Designing a nanobody against a polymer-forming cytoskeletal protein

The target is a polymer-forming cytoskeletal protein from Tahibacter.

Target sequence: MFNSKKSPAQEPLGSPTVIARGTTIRGDLTFSGAMFLEGRIEGTVRAEGDDASFTQTSQGVVHGEIQAPSIVLNGEVHGDVHASERLQLGEGARVEGNIFYKVLQMDAGARVNGKMVHQTEAPKRLTAPGVNTSAAAAEPA

Starting nanobody, numbered sequentially along the chain: EVQLVESGGGLVQAGESLRLSCAASGSTSIFAWAGWYRQPPGKQREGVAAIKLSGSTRYAESVKGRFAISKANAKNTVYLQMNSLRPEDTAVYYCKVLTSSGLYWGQGTQVTVSS

Computed backbone of the complex, before any changes:
Amino acid sequence: MFNSKKSPAQEPLGSPTVIARGTTIRGDLTFSGAMFLEGRIEGTVRAEGDDASFTQTSQGVVHGEIQAPSIVLNGEVHGDVHASERLQLGEGARVEGNIFYKVLQMDAGARVNGKMVHQTEAPKRLTAPGVNTSAAAAEPA
Amino acid sequence: EVQLVESGGGLVQAGESLRLSCAASGSTSIFAWAGWYRQPPGKQREGVAAIKLSGSTRYAESVKGRFAISKANAKNTVYLQMNSLRPEDTAVYYCKVLTSSGLYWGQGTQVTVSS
Repeated sequence: MFNSKKSPAQEPLGSPTVIARGTTIRGDLTFSGAMFLEGRIEGTVRAEGDDASFTQTSQGVVHGEIQAPSIVLNGEVHGDVHASERLQLGEGARVEGNIFYKVLQMDAGARVNGKMVHQTEAPKRLTAPGVNTSAAAAEPA
Repeated sequence: EVQLVESGGGLVQAGESLRLSCAASGSTSIFAWAGWYRQPPGKQREGVAAIKLSGSTRYAESVKGRFAISKANAKNTVYLQMNSLRPEDTAVYYCKVLTSSGLYWGQGTQVTVSS
């Protein structure tokens, strides 16, 4: 039974953040949750949180780096793309730079001019002579 | 341009189930985020369930354990499975979908649960 005097929870579901056409952001951008880009970003785009996603329309442009667990690209990217979990390149995607991913889905028509680097789970770093510290391989933030 | 077609609403008795569908046409984009919202009679629209590109889901407390959101990327469709329906679930249900071309709302589908 509803309690008519009590407001239920507001929308706690994390609606996407939209960077609309005509907007240019210069500098480093951090976000959590879902981000949707129609505009232009010149700088580093970095997601916070393991469920974050970055989605770029065919209108969106990025000059710089993109770092997020889940990335969907359909526009121009000039710089490297680091998708720690999943990268999807749609028909309009044009990447001038390297892509790093664990899972790649590439639709017909997508273009990448750079290296495509498949990454696995981060294993322990035990390969250096006399060095068996994984911390030496992972730079702290 | 994306058009959303919702279906699956109707009149049911308390305790029954319904499955809502929200199909996107005119686009092959994968849903980066999708959610279901509802507007009960005389009340403001409220969030019900959401699914991220990763497949992670979130639910309003009032529907947790009874409703399940899912998606079929190959069909550009988002579903809401509604089990153990209650009269309080009576509302117009809307899908909201983020694609590469924009953020869209469906037109809504009526769900009525009688006791």

All structures and binding outcomes here are computed predictions, and none comes from an experiment.

The first variant makes the replacement K52L in the binder's CDR2, where the lysine lies against target D51 and forms a salt bridge with it. The variant ranks higher than the start and becomes the incumbent, the design on which further replacements are made. Leucine still touches D51, and binder L53 now meets target S70. The salt bridge seems dispensable, perhaps because it does not repay the cost of stripping water from the lysine.

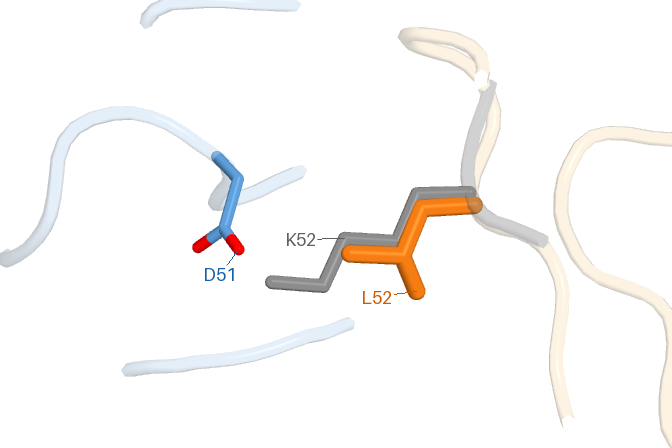
K52L beside target D51, with the old side chain in gray, the new one in orange and the target in blue. Dashes in these pictures mark polar contacts in a single prediction; the description keeps to bonds found in a majority of the models.

Next, W33Y in CDR1 is paired with L98S in CDR3. The tryptophan hydrogen-bonds to the backbone of target G14 and rests on S15, P16 and A34, while the leucine covers target P16 and F36. The pair is predicted to be deleterious and is dropped. The nanobody can no longer be placed reliably on the target. Shrinking both side chains probably removes too much nonpolar surface around P16, though their effects cannot be separated.

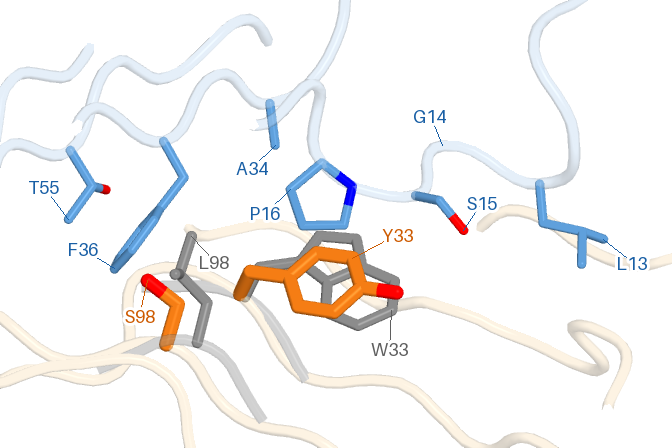
W33Y and L98S, with target G14, S15, P16, A34 and F36.

In CDR2, L52F and L53I replace leucines that touch target D51 and S70, respectively. This variant is superior by the score, and both replacements are kept. F52 reaches target G33 as well as D51, I53 only grazes S70 and R86, and binder Y37 loses a hydrogen bond to target S15. A flat ring may fit well against glycine, which has no side chain, but the branched isoleucine could also help by restraining the loop.

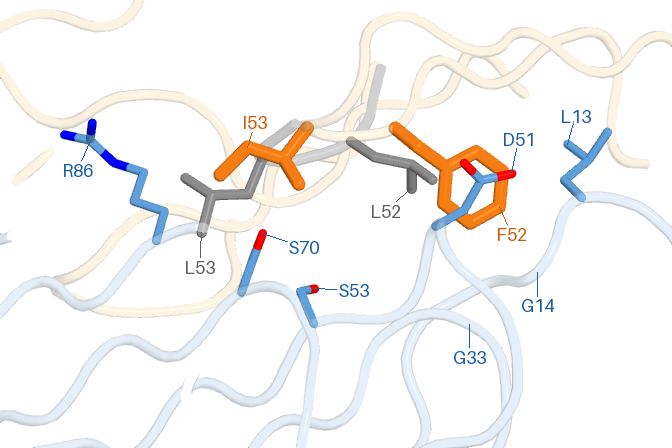
L52F and L53I, with target G33, D51, S70 and R86.

The following variant combines S29T in CDR1 with S100L and S101Y in CDR3. S29 brushes target Q88, S100 hydrogen-bonds through its backbone to target N74, and S101 has no lasting partner. The set is predicted to be beneficial and enters the incumbent. L100 lies against N74 in place of the hydrogen bond, T29 still brushes Q88, and Y101 skims target T57, N74 and E91. Leucine makes the firmest of these contacts and may help by covering more surface, although its contribution is not isolated.

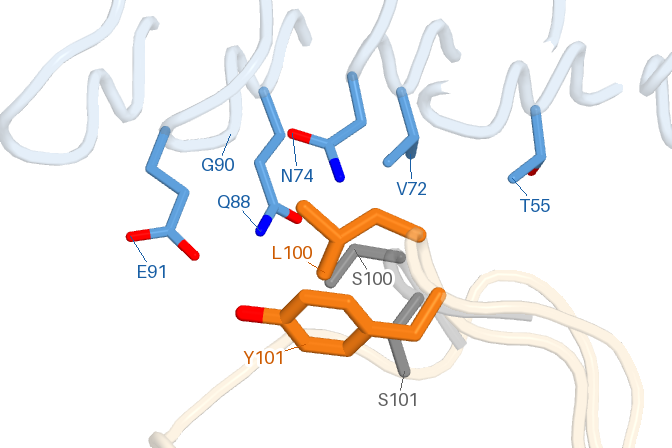
S100L and S101Y, with target V72, N74, Q88 and E91.

S56R and R58F in CDR2 come together with L100I in CDR3. In the incumbent, S56 hydrogen-bonds to target D51, R58 forms a salt bridge with D51 while leaning on target L13, and L100 contacts N74. The variant ranks far lower and is discarded. R56 touches D51, F58 touches L13, and I100 meets target V72 and N74, but both polar bonds to D51 are gone. The nanobody also shifts, losing hydrogen bonds from its W33 and K96 to target L13 and S15, along with the contact of I53 with S70. An aspartate deprived of partners and a differently branched side chain at 100 are both plausible causes.

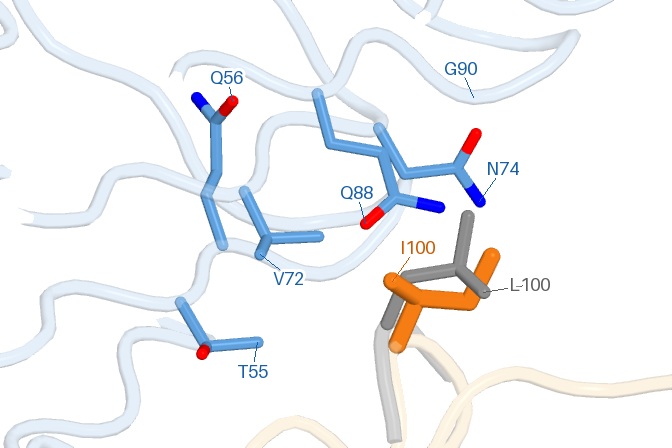
L100I, with target T55, V72, N74 and Q88.

Y59F in CDR2 and T99N in CDR3 alter the edge of the interface, where Y59 has no persistent contact and T99 only just reaches target T55. The variant ranks higher and becomes the incumbent. F59 lightly touches target L13, N99 stays at the fringe of T55, and binder F52 gains a contact with target G14. These small differences do not clearly explain the gain.

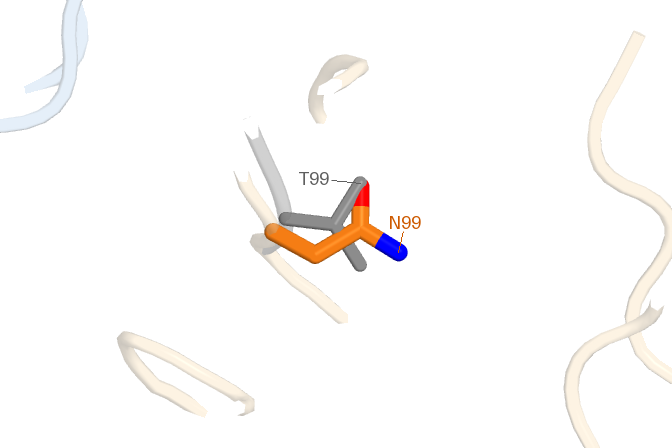
T99N, with no target residue near enough to be drawn.

T29N in CDR1 is then tried with A50Y in CDR2. The threonine grazes target Q88, and the alanine sits against target L13. The result is inferior by the score, so the incumbent stays. N29 has no stable contact, whereas Y50 spreads across target P12 through S15, and binder G47 and E61 gain backbone hydrogen bonds to target E11 and Q10. However, binder W33 loses its hydrogen bond to L13 and its packing against G14, and binder S54 loses its hydrogen bond to D51. The bulky tyrosine may displace this target loop, so that new contacts come at the expense of more useful ones.

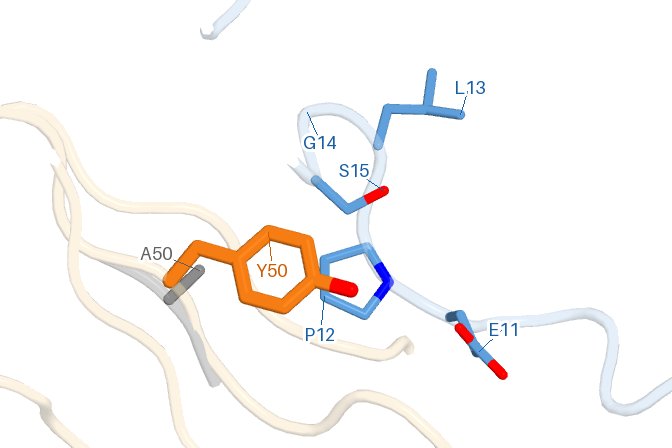
A50Y, with the target stretch from E11 to S15.

Another variant joins R58K in CDR2 to Y101I in CDR3. R58 rests on target L13 and pairs with D51, while Y101 skims target T57 and N74. The combination is predicted to be strongly deleterious and is not kept. K58 retains L13 but lacks the salt bridge, and I101 grazes T57. Binder L100 gains target V72, but I53 leaves S70 and S54 loses its bond to D51. Lysine preserves the charge, yet it may lack the reach and hydrogen-bonding geometry of arginine here. Removing the ring at 101 could also contribute.

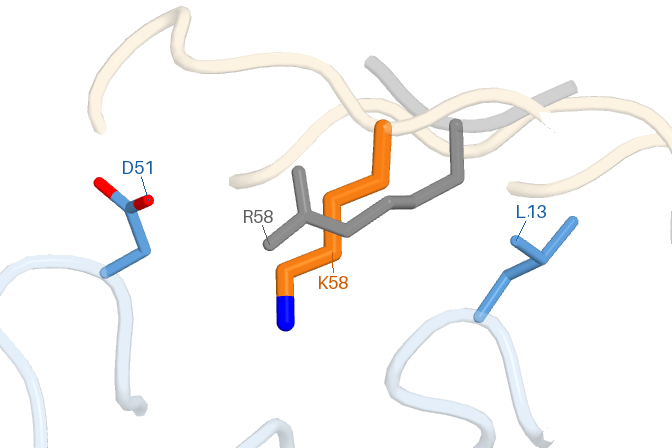
R58K, with target L13 and D51.

I53L in CDR2 and L100T in CDR3 follow. The isoleucine contacts target S70 and R86, and the leucine contacts N74. This variant is far inferior by the score, and neither replacement is retained. L53 keeps the same partners, T100 touches V72 instead of N74, and binder S56 settles against D51. The contacts say little about why the loss is so large, although the shorter, more polar threonine may cover its patch less well.

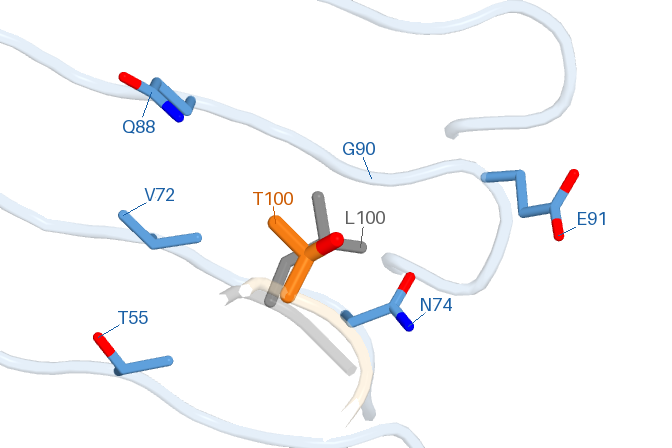
L100T, with target T55, V72, N74 and Q88.

Within CDR1, F31I and A32S change adjacent residues. F31 makes no sustained contact, and A32 lightly touches target S53 and T55. The pair is predicted to be beneficial and is carried forward. I31 also stays clear of the target, but S32 hydrogen-bonds to T55. Binder I30, I53 and L100 gain contacts with target Q88, S53 and V72, respectively, while W33 gives up its bond to the L13 backbone. A small hydroxyl group is a natural partner for threonine and may explain the gain, though I31 could help by reshaping the loop.

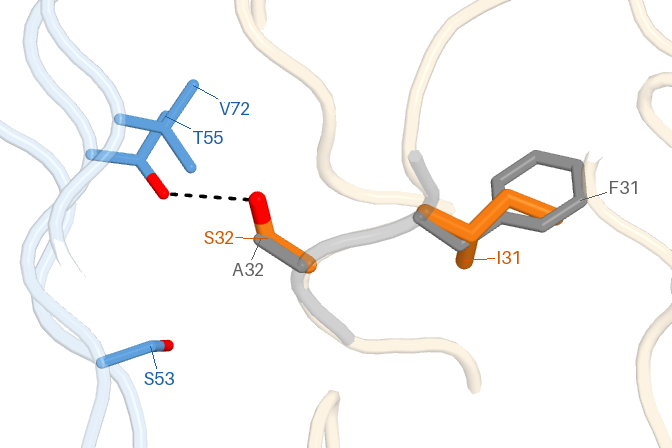
F31I and A32S, with target S53, T55 and V72.

Next come I30T in CDR1 and N99H in CDR3. I30 lies against target Q88, and N99 brushes T55. The variant ranks lower, leaving the incumbent in place. T30 hydrogen-bonds to target R86 and Q88 and presses against R86, while H99 remains marginal at T55. The added bonds may merely substitute for bonds to water while nonpolar bulk is lost, or histidine may suit CDR3 less well.

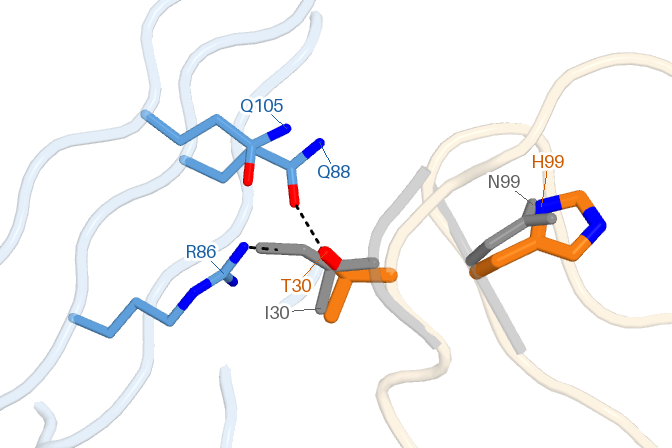
I30T and N99H, with target R86, Q88 and Q105.

F52L and S54I both fall in CDR2, where F52 covers target G14, G33 and D51, and S54 hydrogen-bonds to D51. The pair is predicted to be neutral, and the incumbent is unchanged. L52 keeps G33 and D51, binder I54 and S56 lie against D51, and binder A50 loses L13. Unless the two effects cancel, neither the ring at 52 nor the hydroxyl at 54 appears essential.

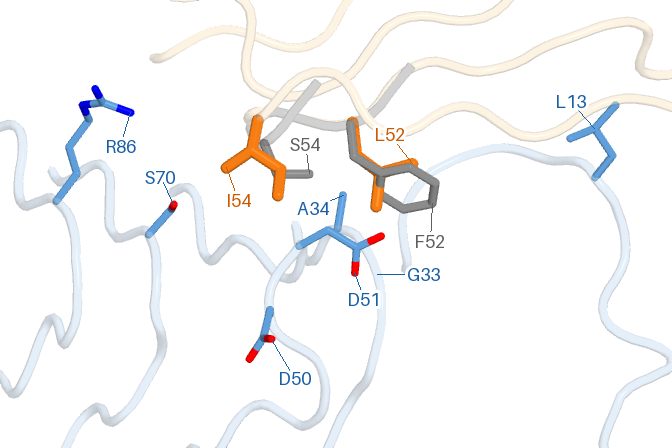
F52L and S54I, with target L13, G33, D50 and D51.

The next variant pairs W33I in CDR1 with L100Q in CDR3. W33 hydrogen-bonds to the backbone of target G14 and spans G14, S15, P16 and A34, while L100 sits among target V72, N74 and Q88. The variant ranks far lower and is set aside. I33 keeps only A34 and Q100 only N74. Binder F52 also parts from target G33, and binder I53 from target S53 and S70. Isoleucine has neither the broad face nor the side-chain hydrogen-bond donor of tryptophan, and polar glutamine is a poorer match for valine, so either could account for the loss.

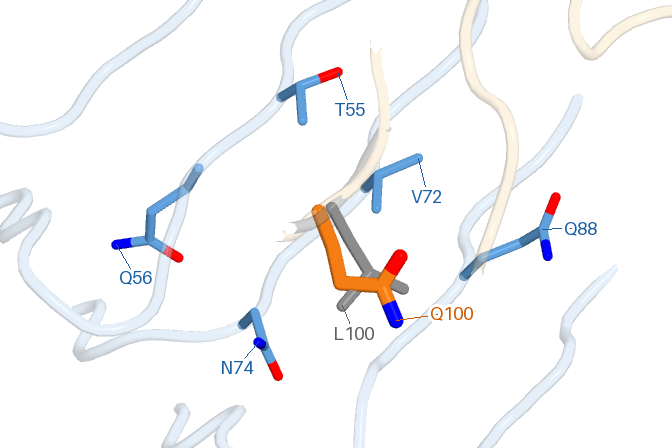
L100Q, with target T55, V72, N74 and Q88.

S54I returns, now combined with F59Y in CDR2. The serine bonds to target D51, and the phenylalanine grazes target L13. This variant ranks about level with the incumbent and is not adopted. I54 again trades the hydrogen bond for simple contact, and Y59 grazes L13 just as phenylalanine does. Position 54 thus looks tolerant, and the earlier gain from Y59F with T99N may owe more to the asparagine.

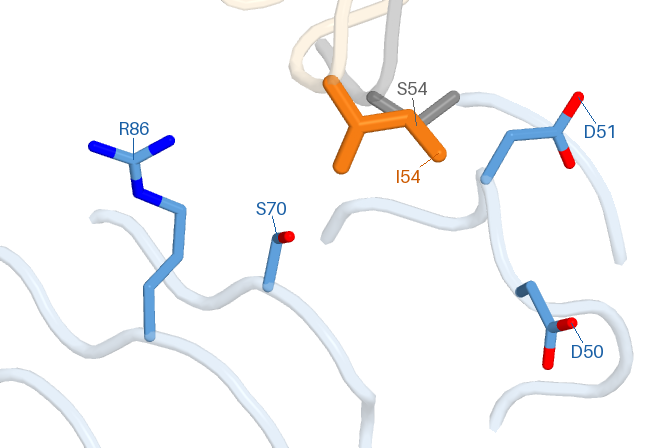
S54I, with target D50, D51, S70 and R86.

I53L in CDR2 is tried alongside L100T and Y101S in CDR3. I53 contacts target S53 and S70, L100 covers target V72, N74 and Q88, and Y101 skims target T57. The set is predicted to be strongly deleterious, and the incumbent stands. L53 retains only S70, T100 retains only N74, and S101 still skims T57. Reduced packing is a likely cause. Both variants with L100T also carry I53L, so their effects remain entangled.

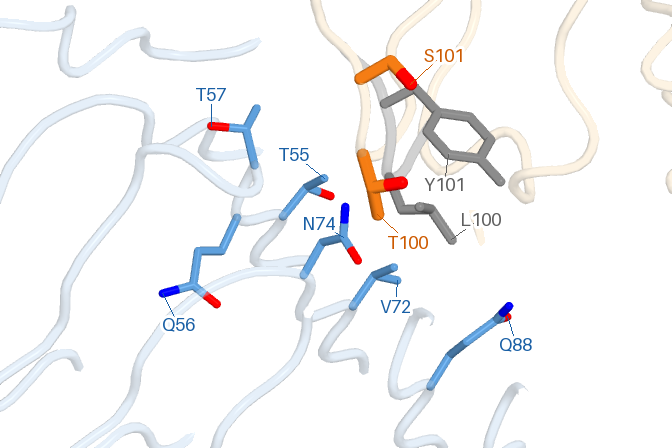
L100T and Y101S, with target T57, V72, N74 and Q88.

The best design overall is the incumbent formed by adding F31I and A32S. It ranks far higher than the start and differs from it by S29T, F31I, A32S, K52F, L53I, Y59F, T99N, S100L and S101Y. Its interface is predicted with confidence.

Final nanobody: EVQLVESGGGLVQAGESLRLSCAASGSTTIISWAGWYRQPPGKQREGVAAIFISGSTRFAESVKGRFAISKANAKNTVYLQMNSLRPEDTAVYYCKVLNLYGLYWGQGTQVTVSS

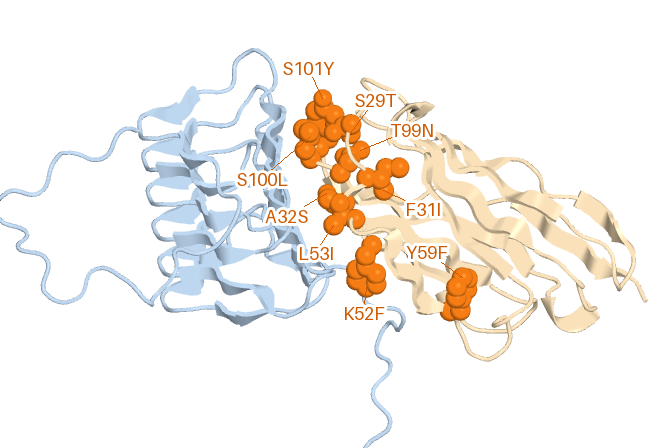
The final complex, with the target in pale blue, the binder in pale orange and the side chains that differ from the start as orange spheres.

Against this target, the predictions favor an interface carried by large nonpolar side chains: binder W33 across target G14 to P16 and A34, binder L98 on target P16, F36 and T55, and binder L100 on target V72, N74 and Q88. Every variant that replaces one of these ranks lower, though always with other replacements present. Around them, the preferred binder has phenylalanine or leucine at 52, isoleucine at 30 and 53, a serine at 32 that bonds to target T55, and a small residue at 50 beside target L13. Arginine is favored at 58, where it rests on target L13 and can reach D51, and serine at 56 supplies a hydrogen bond to that aspartate. Positions 54 and 59 appear to leave some freedom.

The predictions argue against shrinking binder W33 or L98, putting polar or beta-branched side chains at 100, crowding position 50, and treating lysine as equivalent to arginine at 58. They also caution against giving up well-fitted packing simply to add hydrogen bonds.